# Recognition of a gamma-butyrobetaine hydroxylase-like domain by a minibinder

The surface that the binder covers comprises an exposed β-strand edge, a neighbouring patch of nonpolar and aromatic side chains, and a rim of polar and charged residues. It belongs to a gamma-butyrobetaine hydroxylase-like N-terminal domain-containing protein from Burkholderiaceae. All structures and binding effects described here are predicted by computation, and none has been measured.

Target sequence: MNAPEHVTIHAATERLSLTWRDGQTQWIDNATLRERCPCSTCRRLTHSGKAARIEPHLAIVDMQPMGYGVQIAFSDGHAQGIYPWDYLAGIA

Starting sequence of the 85-residue minibinder: FERMIRIQLQLLENAMKEAGKSEKEIQEKKAFFETEFRKNEKAMQPAIITATKDTITYTLMPVDKEAAARLRQAHEEFNNFILNL

Predicted starting complex, target first:
């Protein structure tokens, strides 16, 4: 999966947008990203039928693009997730 | 890149301690995965960062796709190892 042209943090609306190379713009709520975090800790919680509590007004405080995806750090201190571009494309 | 590696190696250590692995095993696996991640450091994606009052935009620059694929594979092996502890 190719990287999008742009990835934008929207602080006021608490969303991430991805502008894909075909011109489509995808919007994902910060809460959805946190809920869908693919790190092994979050996968274990989902497998056990438990969901992580998502704080209200969750913010993205840092991102590190990785060539195949992006590491996202959230305001709750959770930063273990690295989101491949094809994984992000499949969200909502 | 350094912060990402540190976070991932701490995750590995915590998971292996939970599984009852020895300190020797933990250090061996930490060294193994750190080496694998660093082999593909050039897969880190350069970006131009543009800020407005309410947004931060990362404009992504071209990356070596083969290095990116190898880094993804290393990270998938890492995740699979942890999930199968």
């Amino acid at each position: 999966m190719n990287a999008p042209e742009h990835v934008t943090i929207h602080a006021a609306t608490e969303r991430l947008s991805l502008t894909w190379r075909d011109g489509q713009t995808q919007w994902i709520d910060n809460a959805t990203l946190r809920e869908r975090c693919p790190c092994s800790t979050c996968r274990r919680l989902t497998h056990s039928g438990k969901a992580a509590r998502i704080e209200p007004h969750l913010a993205i405080v840092d991102m590190q693009p990785m060539g195949y995806g992006v590491q996202i750090a959230f305001s709750d201190g959770h930063a273990q997730g690295i989101y491949p571009w094809d994984y992000l494309a499949g969200i909502a | 890149f350094e912060r990402m590696i540190r976070i991932q190696l701490q995750l590995l250590e915590n998971a292996m301690k939970e599984a009852g692995k020895s300190e020797k095993e933990i250090q061996e696996k930490k060294a193994f995965f750190e080496t694998e991640f660093r082999k593909n450091e050039k897969a880190m994606q350069p970006a131009i960062i543009t800020a407005t009052k309410d947004t931060i935009t990362y404009t992504l620059m071209p990356v070596d796709k083969e290095a990116a694929a190898r880094l993804r594979q290393a990270h998938e092996e890492f995740n699979n190892f942890i999930l199968n502890l």

In the starting model, strand 2 of the binder pairs with the target edge that runs from E5 to A11. Helix 1 lies across target M66, Q80 and I82, while helix 3 covers target Y68 and P84 and extends toward S40 and R44. Binder loops flank target G67.

Each variant is compared with the parent sequence, meaning the best design at that point. Its mutations are carried forward only if predicted binding improves.

## The helices and the strand edge

It is through L11S and A43Y that the binder is first modified, and its predicted affinity for the target holds steady. Binder L11 only grazes target S40, T41 and Q80, and the shorter serine keeps just a marginal contact with Q80. Binder A43 lies at the fringe of target M66 and G67, where the much larger tyrosine finds no lasting partner. Neither mutation is kept.

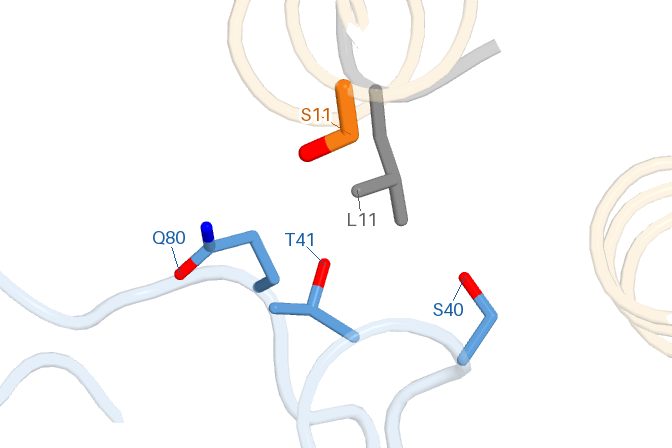
L11S is shown near target S40, T41 and Q80, with the old side chain in gray, the new one in orange and the target residues in blue. In every panel, a dashed line is a polar contact in that particular model; the text follows the consensus of the predictions, so the two can differ.

What I82Q produces, where the target is concerned, is essentially unaltered binding in the model. At this position in helix 3, glutamine rests against target S40 as isoleucine does, and a hydrogen bond involving the backbone forms with target R44. The polar rim seems to accept either side chain, and the added bond brings no evident advantage.

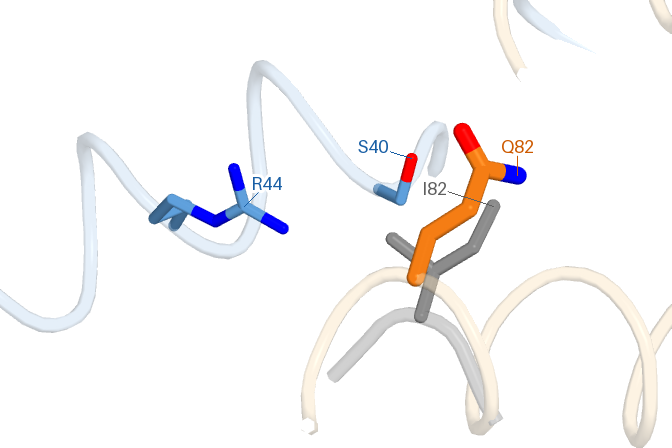
I82Q is shown beside target S40 and R44.

In terms of predicted binding, L60F is neither a gain nor a loss relative to the parent sequence. Binder L60, on strand 2, sits among target P4, P65 and W85 and shares a backbone hydrogen bond with E5. Phenylalanine preserves these contacts and also reaches target A3, V7 and V70, although binder Q45 loses touch with P65. The pocket apparently has room for a ring, but leucine serves as well and stays.

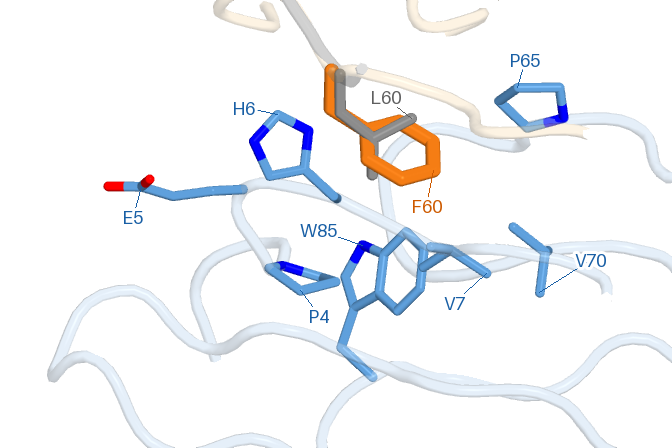
L60F is shown among target P4, E5, V7, P65, V70 and W85.

Carrying R72E, the binder forms an interaction with the target that is computed to match that of the parent sequence. Binder R72, in helix 3, lies along target Y68 and P84 and forms a salt bridge with D86. Glutamate retains only the Y68 contact. Such a charge reversal would ordinarily be unfavorable, and new contacts elsewhere, including a backbone hydrogen bond between binder A43 and target G67, may offset it. The parent sequence keeps its arginine.

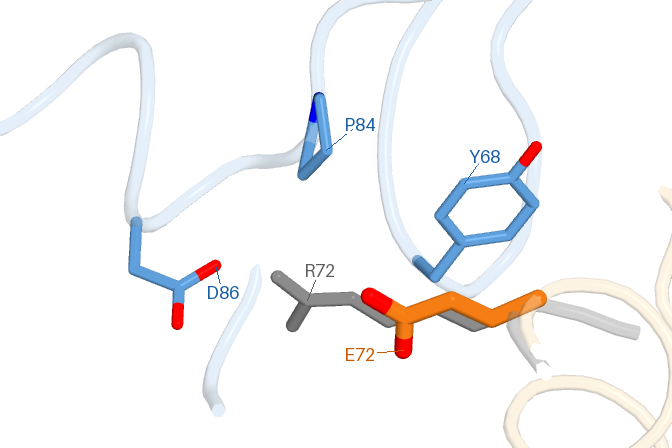
R72E is shown with target Y68, P84 and D86.

## The loops and the polar rim

As a variant of the parent sequence, D54N with V63I is predicted to bind the target about equally well. Both positions lie in binder loops. Residue 54 bonds to target A11 through its backbone and touches A12, with or without its charge. At position 63, isoleucine leans on target G67 just as valine does, so these conservative mutations leave the contacts as they are.

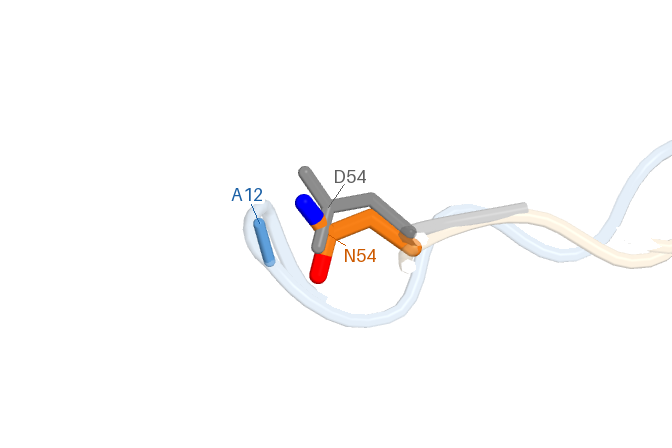
D54N is shown next to target A12.

Swap in L85V and the binder is expected to end up binding much like the parent sequence. Its C-terminal leucine has no persistent contact with the target, and valine merely brushes target R44. This position probably lies too far out for its size to matter.

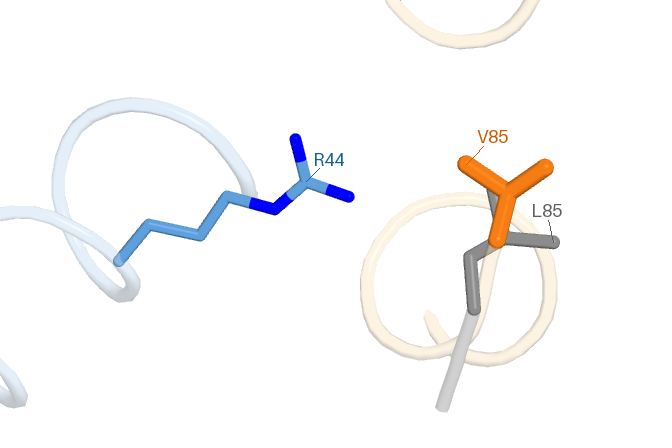
L85V is shown near target R44.

It is through L11E and M44Q that the binder is next modified, and its predicted affinity rises. In helix 1, glutamate replaces a loosely engaged leucine, hydrogen bonds to both the side chain and the backbone of target T41, and settles against Q80. A carboxylate suits a site lined with hydroxyl and amide donors.

In the binder loop, Q44 gives up the contacts of methionine with target Q64 and M66, but its neighbours engage: A43 makes a backbone hydrogen bond with target G67, and Q45 meets target M66. The glutamate bonds are a plausible source of the gain, although neither mutation is tested alone. Both enter the parent sequence.

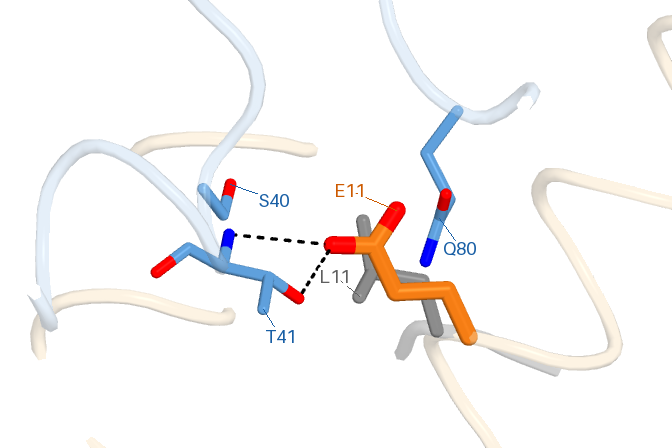
L11E is shown with target S40, T41 and Q80.

What Q8S and N79R produce together is no appreciable change in computed binding. In helix 1, serine loses the hydrogen bond of Q8 to the backbone of target Q80 and its contact with target I82. In helix 3, R79 brings a positive charge close to target R43. Binder E11 also loses its bond to the side chain of target T41. These changes look unfavorable, so the contacts do not explain the neutral result. The pair is set aside.

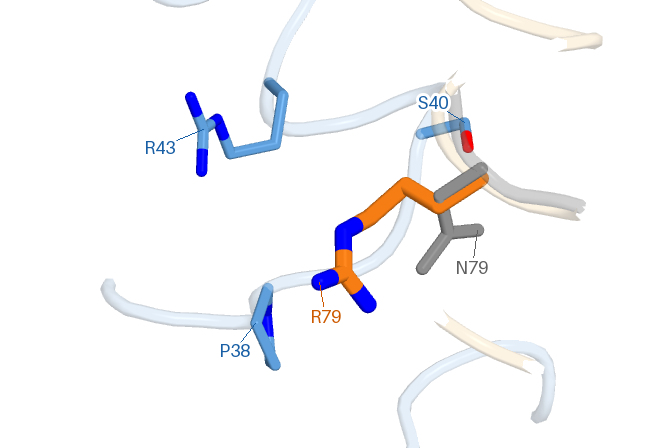
N79R is shown near target P38, S40 and R43.

## The paired strand and the amino terminus

In terms of modelled binding, I56T is neither a gain nor a loss. This residue of strand 2 pairs with target I9 through the backbone and also rests against it. Threonine does both, probably because it shares the β-branched shape of isoleucine, which is well suited to a strand.

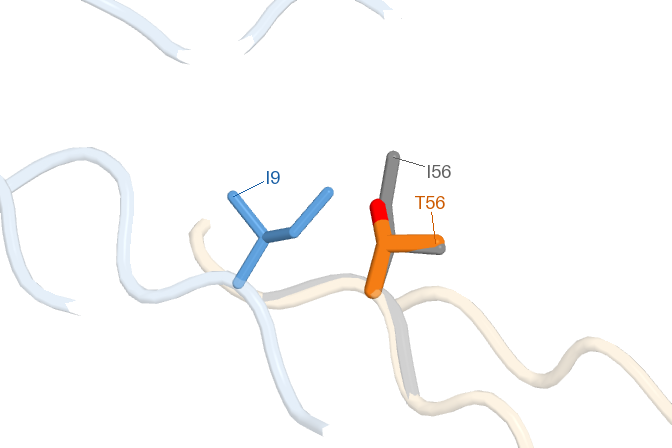
I56T is shown against target I9.

Carrying Y58I, the binder forms a predicted interaction that is weaker than that of the parent sequence. Binder Y58 extends from strand 2 over target M63 and P65. Isoleucine maintains the backbone pairing with target V7 and the M63 contact, but no longer reaches P65. The contacts of binder A43 with target G67 and of binder Q45 with target M66 also disappear. The broad ring may therefore both cover the nonpolar patch and support the binder loop. Tyrosine stays.

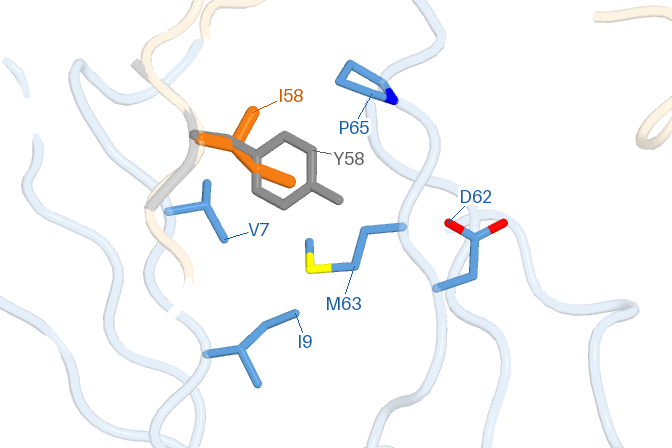
Y58I is shown among target V7, I9, D62, M63 and P65.

As a variant of the parent sequence, F1M is predicted to be a stronger binder of the target. The N-terminal phenylalanine has a backbone hydrogen bond with target Q64, whereas methionine only skims that residue. Farther away, binder E18 gains a salt bridge with target R44, and binder R3 loses contact with Q64. The local contacts do not account for the improvement, though a small adjustment of helix 1 might. F1M is carried forward.

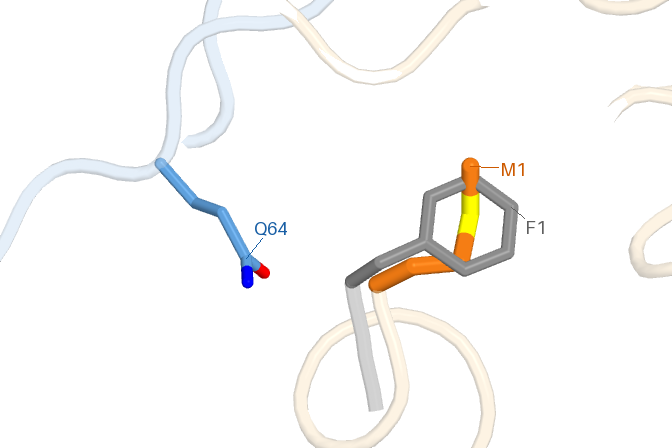
F1M is shown beside target Q64.

Swap in Y58L and R72M and the design ends up a weaker binder in the prediction. Leucine at position 58 preserves the pairing with target V7 and the contacts with both M63 and P65. Methionine at position 72 touches target Y68 and the target's own M1, but loses P84 and the salt bridge to D86. The visible losses are at position 72, yet this variant cannot show whether leucine is harmless. Both mutations are dropped.

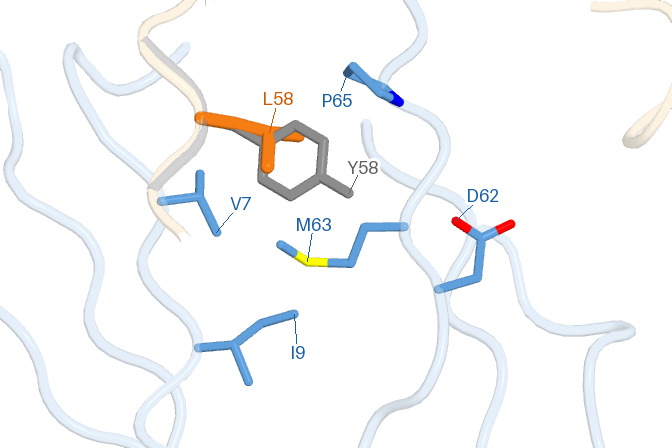
Y58L is shown among target V7, I9, D62, M63 and P65.

It is through T55S that strand 2 is then modified, and the computed affinity holds steady. Threonine rests on target T8, while serine, a methyl group smaller, makes only glancing contact with T8, I9 and H10. That methyl group appears to contribute little, and the parent sequence is unchanged.

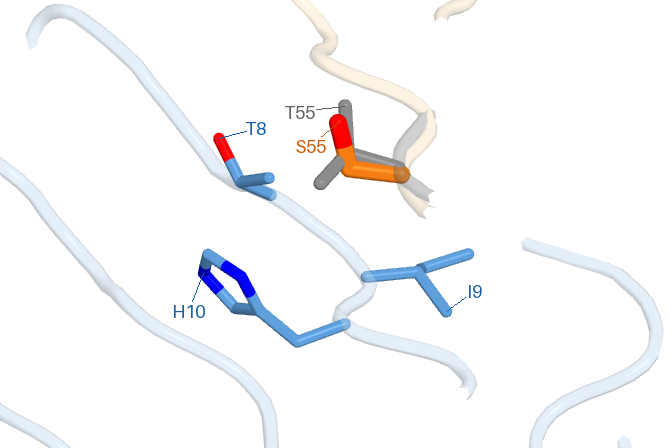
T55S is shown alongside target T8, I9 and H10.

## Helix 3 and its surroundings

What V63Q and R72V produce, where the target is concerned, is far weaker predicted binding. Binder Q63 stays against target G67 and adds a hydrogen bond to its backbone. Binder V72 keeps target Y68 but reaches neither P84 nor D86. The disturbance spreads: binder A43 and A68 lose their contacts with target G67, and binder Q8 loses its hydrogen bond to target Q80.

Valine is short and a poor helix former, and the longer glutamine may crowd the region around target G67. Either could contribute to the large loss, and neither is kept.

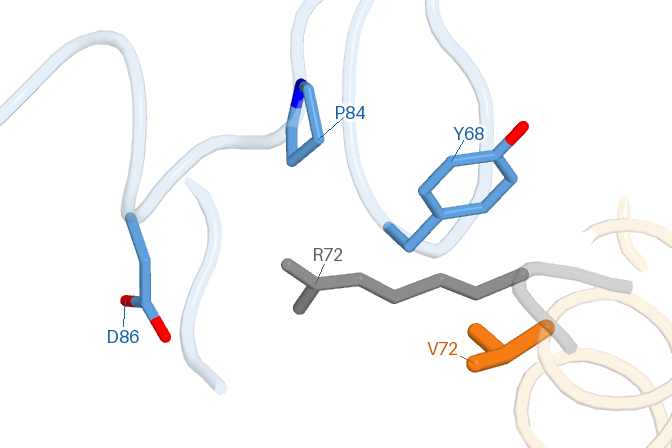
R72V is shown with target Y68, P84 and D86.

In terms of predicted binding, I56T, now made in a parent sequence that includes F1M, is again neither a gain nor a loss. The backbone pairing and side-chain contact with target I9 persist, and binder Q45 gains a hydrogen bond to the backbone of target G67. Threonine is thus tolerated in both backgrounds, though it is not adopted.

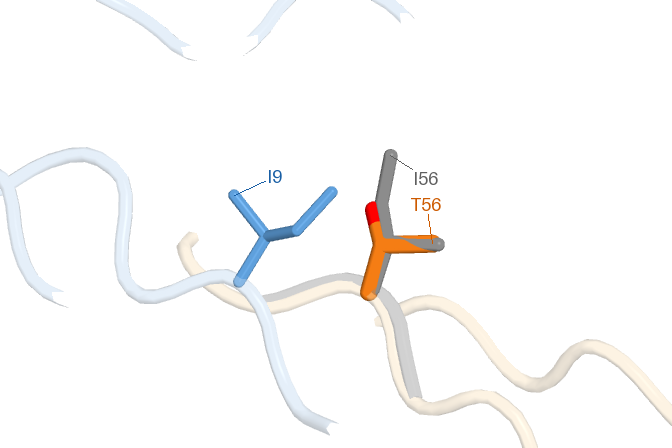
I56T is shown next to target I9.

Carrying F78M, the binder forms an interaction with the target that is computed to be stronger than that of the parent sequence. Neither side chain at this helix 3 position makes sustained contact with the target. The new contacts arise elsewhere, between binder R3 and target Q64, binder Q8 and target I82, and binder A68 and target Y68. The effect is presumably indirect, with flexible methionine perhaps letting the helices settle more closely on the target. F78M joins the parent sequence.

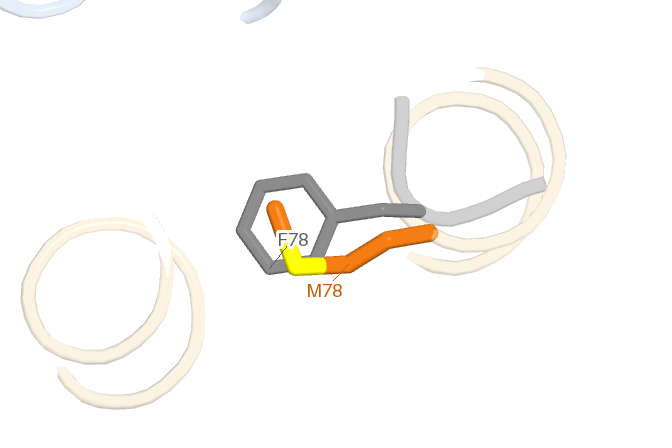
F78M is shown with no target residue close enough to be drawn.

As a variant of this parent sequence, I56V is expected to be an equally effective binder. Valine is smaller than isoleucine but still β-branched, and it retains both the backbone hydrogen bonding and the side-chain contact with target I9. Together with the threonine variants, this suggests that strand geometry matters more here than the exact side chain. Isoleucine remains.

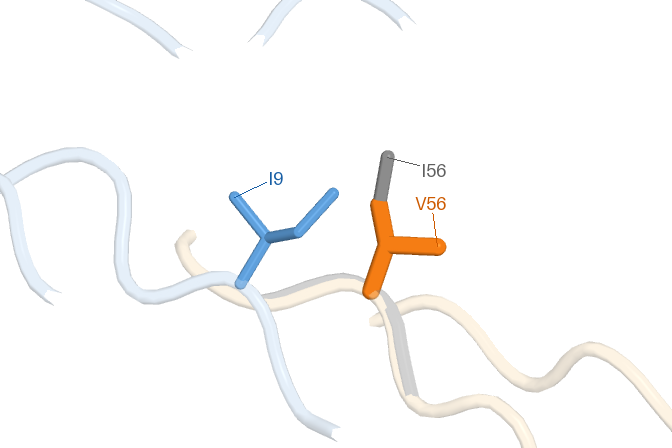
I56V is shown against target I9.

Swap in R72M alone and the design ends up with weaker predicted binding. Methionine again touches target M1 and Y68 while giving up P84 and the salt bridge with D86, and it is not kept. This mutation could by itself account for the earlier decline when it accompanies Y58L.

Arginine probably suits the site because it combines a long aliphatic stem with a charged tip. However, R72E loses the same contacts at no apparent cost in the starting sequence, so their loss is not a complete explanation. The penalty may depend on the background and on whether other contacts compensate.

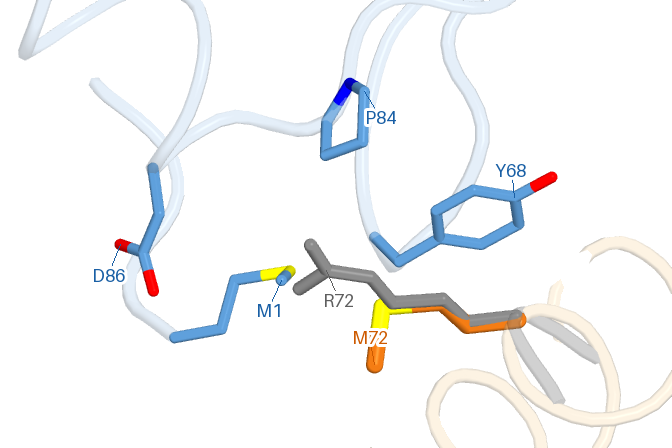
R72M is shown with target M1, Y68, P84 and D86.

It is through E11K and R72K that the binder is modified in this variant, and its predicted affinity falls. Binder K11 keeps a hydrogen bond to target S40 and the contact with Q80, but loses the bonds to T41, consistent with an ammonium group being unable to accept hydrogen bonds. Binder K72, despite its positive charge, retains target Y68 without engaging P84 or D86. Helix 1 gains contacts with target Q71, evidently without making up the difference. The loss cannot be assigned to either mutation alone, and both are discarded.

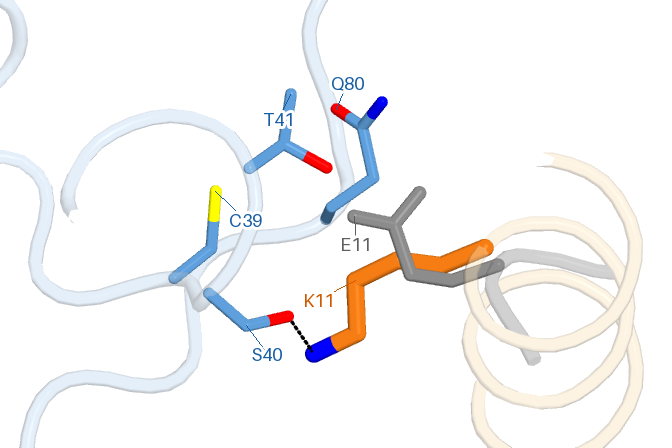
E11K is shown near target C39, S40, T41 and Q80.

## The interface as a whole

The best design carries F1M, L11E, M44Q and F78M. It is predicted to bind far better than the starting design, and its interface is modelled with confidence.

Final sequence: MERMIRIQLQELENAMKEAGKSEKEIQEKKAFFETEFRKNEKAQQPAIITATKDTITYTLMPVDKEAAARLRQAHEEMNNFILNL

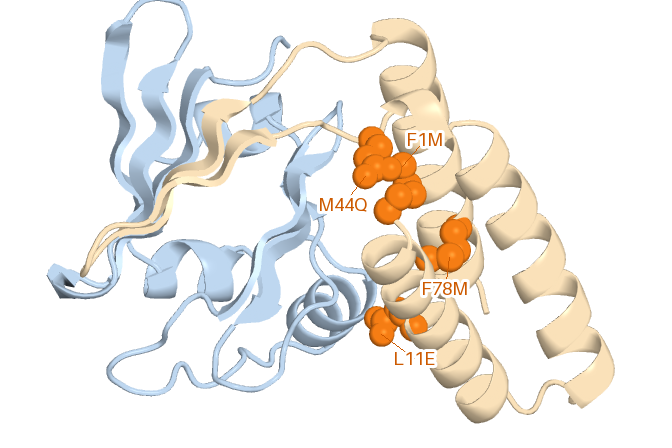
The whole final complex is shown with the target in pale blue, the binder in pale orange and the side chains that differ from the start as orange spheres.

The predictions favor a binder that pairs a strand with the target edge from E5 to A11 and covers the adjacent nonpolar surface. Along that strand, binder position 55 accepts threonine or serine, and position 56 accepts any of the β-branched residues. Position 60 can fill the pocket of target P4, P65 and W85 with leucine or phenylalanine. Position 58 is best left as tyrosine, spanning target M63 and P65. Isoleucine is disfavored there, and leucine is untested on its own.

On helix 1, the favored design pairs binder R3 with target D62, lays binder M4 on target M66 and I82, and offers the carboxylate of E11 to target S40 and T41. That glutamate is favored in combination with Q44, in a binder loop whose backbone bonds to target G67. On helix 3, binder H75 hydrogen bonds to target Y68, and arginine is the safest choice at position 72, as the only residue tried that engages target Y68, P84 and D86 together. Methionine is preferred to phenylalanine at binder positions 1 and 78, although it makes little or no direct contact.

The predictions argue against methionine at binder position 72, against lysine at 11 and 72 together, and most strongly against glutamine at 63 combined with valine at 72.